# Minibinder variants against a Nitrospiraceae DUF2294 domain-containing protein

Target, a DUF2294 domain-containing protein from Nitrospiraceae: MVVRLKGVLTPAERQLAKTVEGVEMVKQLRQNLIAQGRDKLCEQVGEITGAKVLGLFTDIDVQLGERVFVFTTDREIQYGTR

Starting minibinder: GPPDADYIEVDLERITEAQMREFEAKLRSRGALSAFLRRFFYEYRNSRSSASPPGYPEERSFAAMLFAILEAVDRQ

All structures and binding outcomes here are computed; none were measured.

## Variant 1

S34R/E58H/M65W/L66V alters the starting binder, where S34 hydrogen-bonds to target Q44, E58 pairs with target R30 and R67, and helical M65 and L66 contact a largely hydrophobic target patch including V3, L41, V45 and F69. The substitutions greatly reduce predicted affinity. No reliable complex emerges. Tryptophan may crowd the patch and valine underfill it, but neither is isolated.

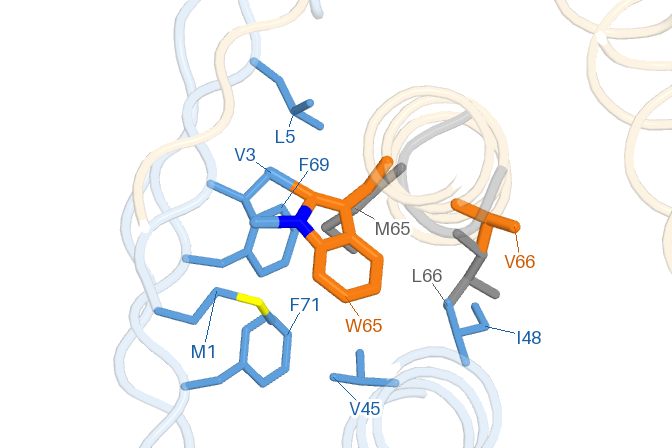
M65W/L66V near target V3, V45, F69 and F71, with old side chains gray, new ones orange and target residues blue. Only one of the repeated predictions is pictured each time, with dashes for its possible hydrogen bonds; the discussion ignores those that don't recur across predictions.

## Variant 2

S52N/P57Q replaces a loop serine lacking stable target contacts and a helical proline resting on target T10. Applied to this binder, the pair is predicted to benefit binding, and it becomes the working design. N52 grazes T10, while Q57 contacts target V8 and T10 and hydrogen-bonds to the target G7 backbone. Either replacement could contribute.

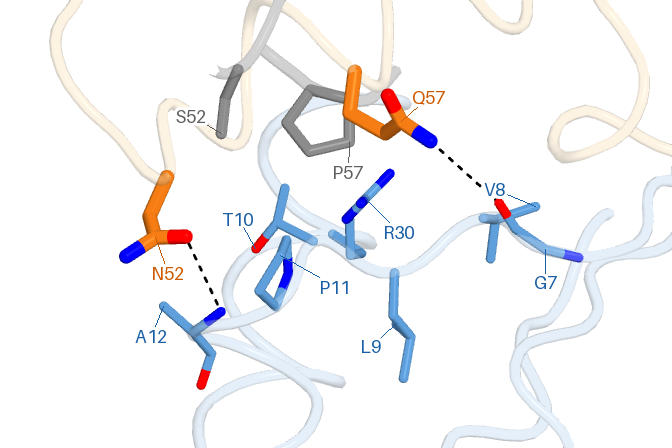
S52N/P57Q beside target G7, V8 and T10.

## Variant 3

A5V/I8R changes A5, which brushes target Y79, and strand residue I8, which lies against target V3. Scoring suggests poorer binding. R8 keeps the backbone hydrogen bonds to target V2 and R4 but loses the V3 contact, so charge may suit this nonpolar site poorly. V5 still only brushes Y79.

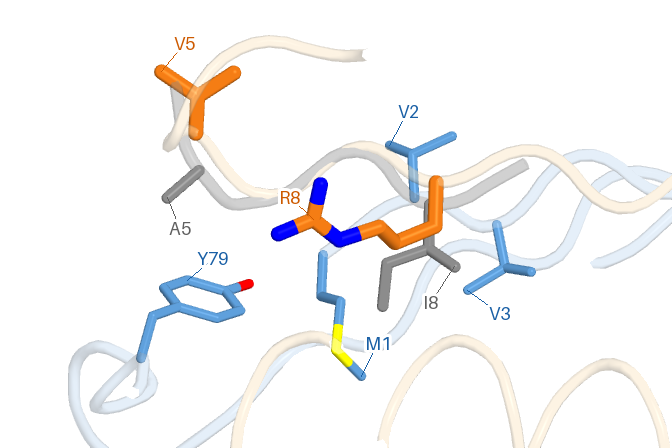
A5V/I8R near target V2, V3 and Y79.

## Variant 4

Y7F/A32Q/L66K/R75E affects Y7 (on target V2 and R4), A32 (near target Q44), L66 (on target L41, Q44, V45 and I48) and R75 (by target G80 and T81). The substitutions sharply lower modelled affinity. The binder has no dependable placement. Burying lysine among aliphatic residues is a plausible, unisolated cause.

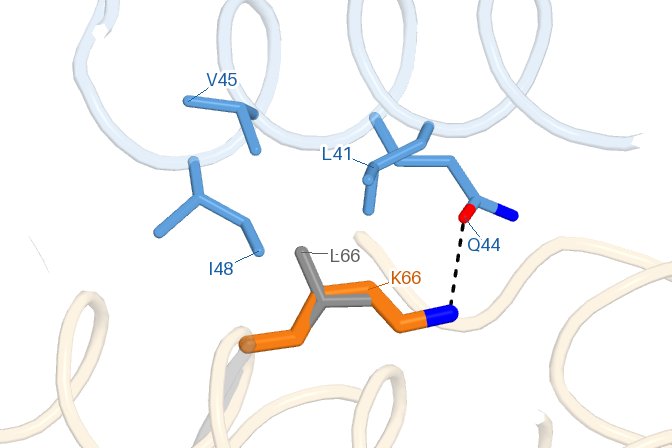
L66K facing target L41, Q44, V45 and I48.

## Variant 5

L70A shortens a helical leucine that contacts target I48. It is predicted to be detrimental to binding. Alanine scarcely reaches I48, suggesting that this position needs nonpolar bulk.

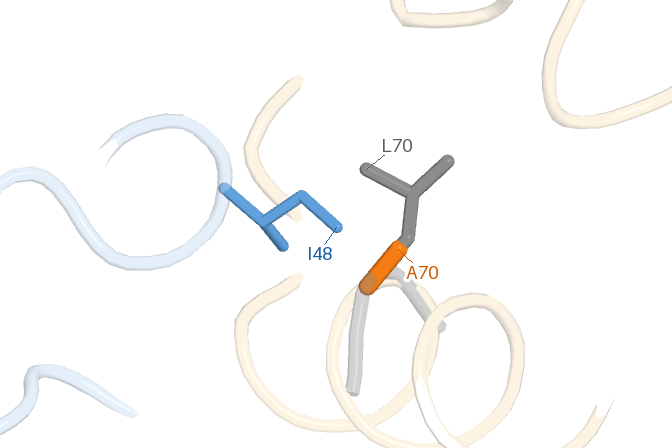
L70A opposite target I48.

## Variant 6

E13D/Q57S/E58H/F62L alters E13 (paired with target R14), Q57 (on the target G7–T10 loop), E58 (paired with target R30 and R67) and F62 (on target I34, L41 and F69). Scoring suggests essentially unchanged binding, and the working design stays. The salt bridges disappear and L62 loses I34, but H58 reaches I34 and S57 hydrogen-bonds to R30 and the target V8 backbone. Gains may offset losses.

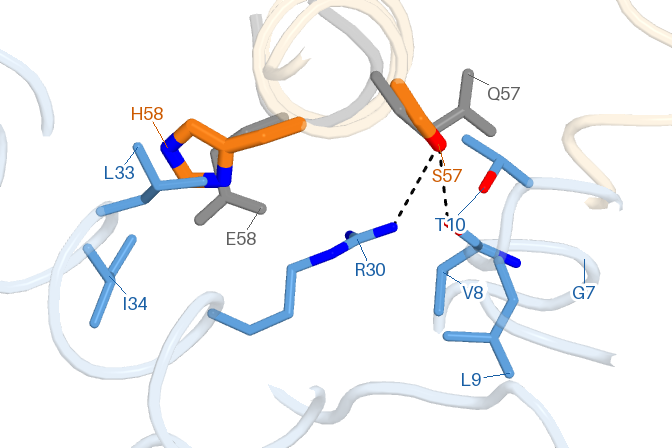
Q57S/E58H near target V8, R30, L33 and I34.

## Variant 7

I8N/L12I/E13R/V73T changes I8 (on target V3), L12 (on target G7 and V8), E13 (paired with target R14) and V73 (on target I48 and T49). The substitutions reduce computed affinity. Strand pairing survives, but N8 loses V3, I12 loses its packing against G7, R13 cannot pair with R14, and T73 makes only glancing contacts. Several losses may add up.

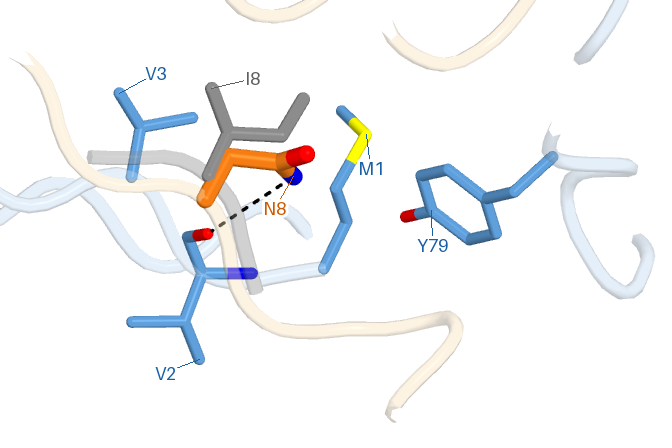
I8N beside target M1, V2 and V3.

## Variant 8

L70I exchanges the leucine on target I48 for its isomer. It is predicted to benefit binding and is carried forward. I70 still contacts I48, while binder R30 and V73 gain hydrogen bonds to the backbone of target I48 and G80, respectively, and a few other contacts lapse. The different branching may seat the helix better.

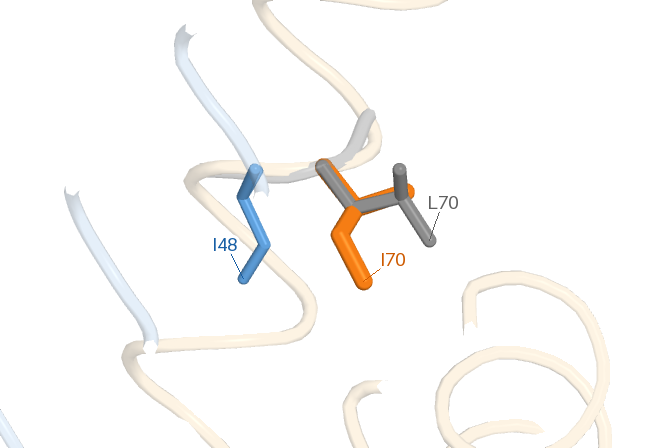
L70I opposite target I48.

## Variant 9

I8V trims the strand residue lying on target V3. Scoring suggests poorer binding. Valine retains that contact and the strand pairing, but binder A5 loses target Y79 and binder A72 loses its hydrogen bond to target G80. Isoleucine's extra carbon may help support this end of the interface.

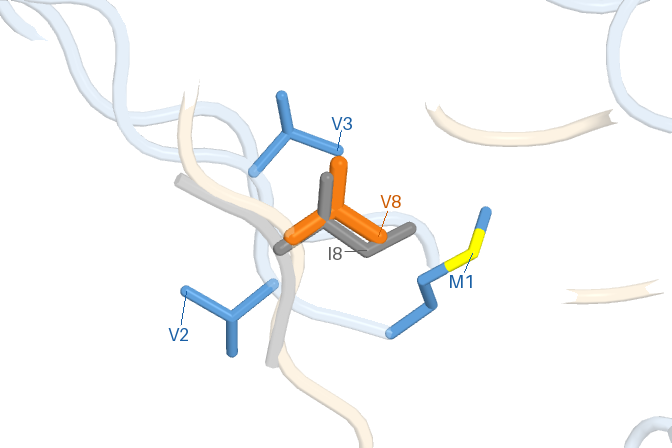
I8V beside target M1, V2 and V3.

## Variant 10

A5P replaces a loop alanine that contacts target Y79 and hydrogen-bonds to it through the backbone. The substitution reduces predicted affinity. Proline keeps both interactions, so the contacts do not explain the result.

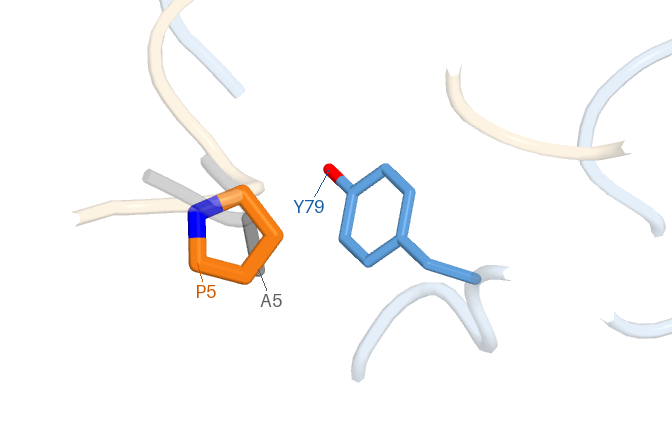
A5P beside target Y79.

## Variant 11

A5P/D6G/A72R/R75G alters A5, D6 and A72, all touching target Y79, and R75, on target G80. The combination is predicted to benefit binding and becomes the working design. P5 and R72 lie against Y79, R72 keeps the backbone bond to G80, and binder I8 reaches target M1. G6 loses the hydrogen bond to Y79, and G75 makes only faint contacts. Because A5P alone was unfavorable, the gain probably depends on its companions.

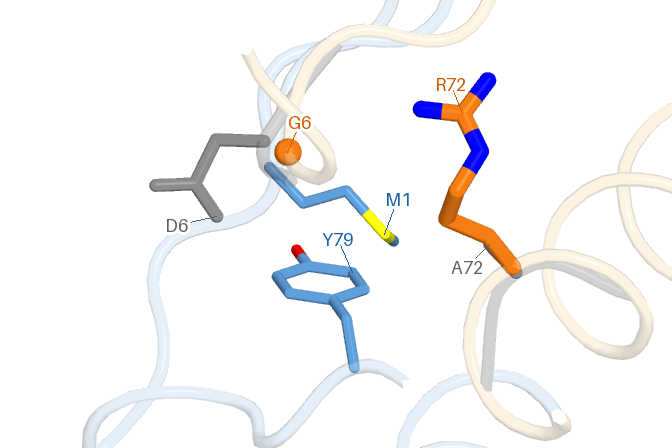
D6G/A72R near target M1 and Y79.

## Variant 12

I8V/E9R/S34Y/G75Y changes I8 (on target M1 and V3), E9 (paired with target R4 and K6), S34 (brushing target Q44) and G75 (brushing target G80–R82). Scoring suggests much poorer binding. V8 loses M1, R9 loses both salt bridges, Y34 finds no stable partner, and Y75 rests on G80. Repulsion between R9 and the target's basic strand is a likely contributor, alongside the already unfavorable I8V.

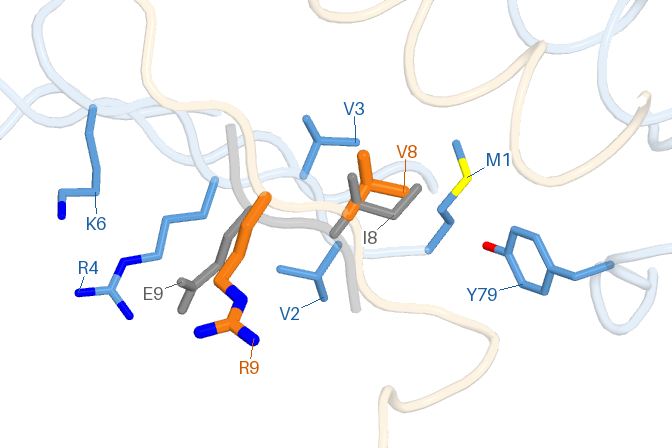
I8V/E9R along target M1, V3, R4 and K6.

## Variant 13

R72D reverses the charge of a helical residue that contacts target Y79 and bonds to the target G80 backbone. The substitution greatly reduces modelled affinity. Aspartate still touches Y79 but loses the backbone bond, which both alanine and arginine could make. A carboxylate may be poorly accommodated beside the aromatic ring and the helix's end.

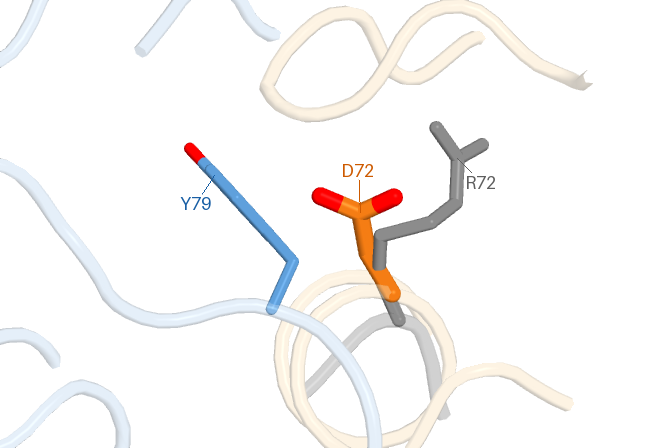
R72D beside target Y79.

## Variant 14

Q57S shortens the glutamine that contacts target T10 and hydrogen-bonds to the backbone of target G7 and V8. It is predicted to be about neutral for binding, and Q57 is retained. Serine instead hydrogen-bonds to target R30, apparently an even exchange.

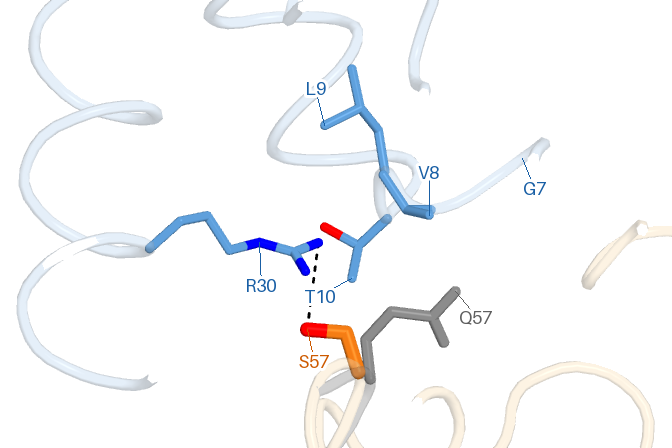
Q57S near target G7, V8, T10 and R30.

## Variant 15

A32E/E58A alters A32, which contacts target I48 and bonds through its backbone to target Q44, and E58, which touches target L33 and pairs with target R30 and R67. Scoring suggests poorer binding. E32 only skims Q44 and target E47, a like charge. A58 keeps just L33, and binder Q57 loosens its hold on the target loop. Either replacement could be responsible.

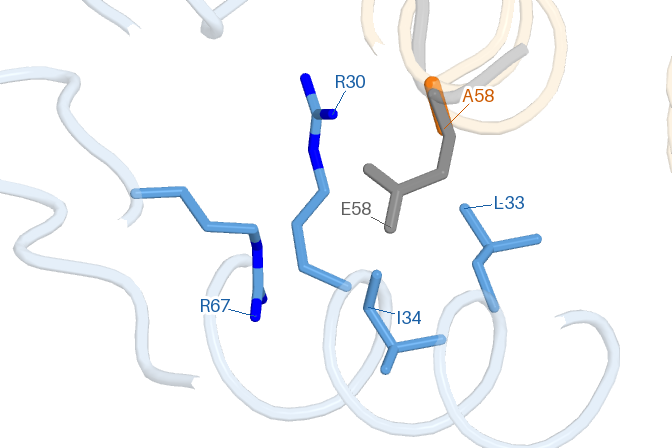
E58A near target R30, L33, I34 and R67.

## Variant 16

E58H replaces the glutamate that touches target L33 and pairs with target R30 and R67. The substitution enhances predicted affinity and is kept. Histidine gives up both salt bridges but lies against L33 and target I34. Ring packing appears to be worth more here than charge pairing, which also suggests that E58H was not the main liability in variant 1.

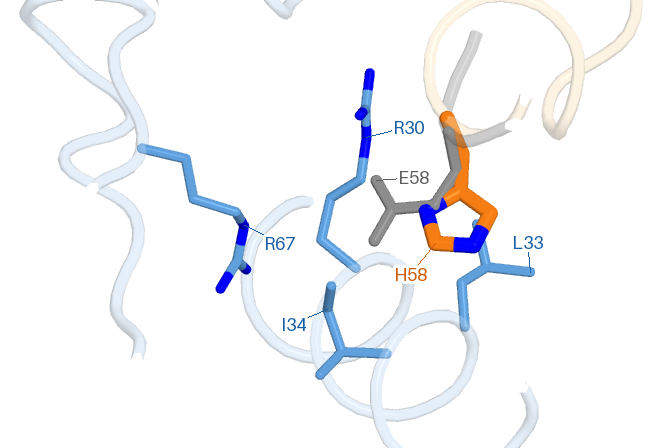
E58H near target R30, L33, I34 and R67.

## Final design and target preferences

The best design combines A5P/D6G/S52N/P57Q/E58H/L70I/A72R/R75G and is predicted to bind far better than the starting binder.

Final sequence: GPPDPGYIEVDLERITEAQMREFEAKLRSRGALSAFLRRFFYEYRNSRSSANPPGYQHERSFAAMLFAIIERVDGQ

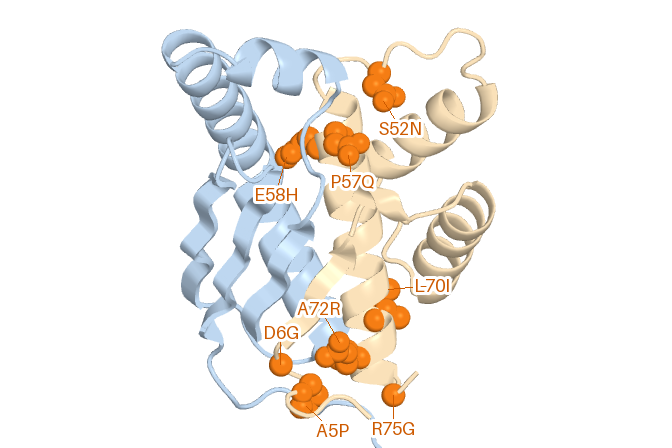
The final complex, with the target pale blue, the binder pale orange and side chains that differ from the start as orange spheres.

The predictions favor a binder strand, around positions 6–12, that pairs with the backbone of target V2, R4 and K6. Isoleucine at position 8 covers target V3, and retained glutamates at 9 and 13 complement target R4, K6 and R14.

Alongside it, they favor a helix with a nonpolar face: binder F62, M65, L66 and I69 cover target V3, I34, L41, F69 and F71. Against target I48, position 70 does best with isoleucine, then leucine, then alanine. Position 58 prefers histidine on target L33 and I34 to glutamate, while position 57 accepts glutamine or serine as a hydrogen-bonding partner. Binder R72 and V73 hold the backbone of target G80, with R72 against target Y79.

The clearest replacements to avoid are aspartate at 72, alanine at 70, valine at 8 and proline at 5 without its accompanying changes. Evidence from combined replacements also argues, less firmly, against polar side chains at 8, positive charge at 9, 13 or 66, and the M65W/L66V pair.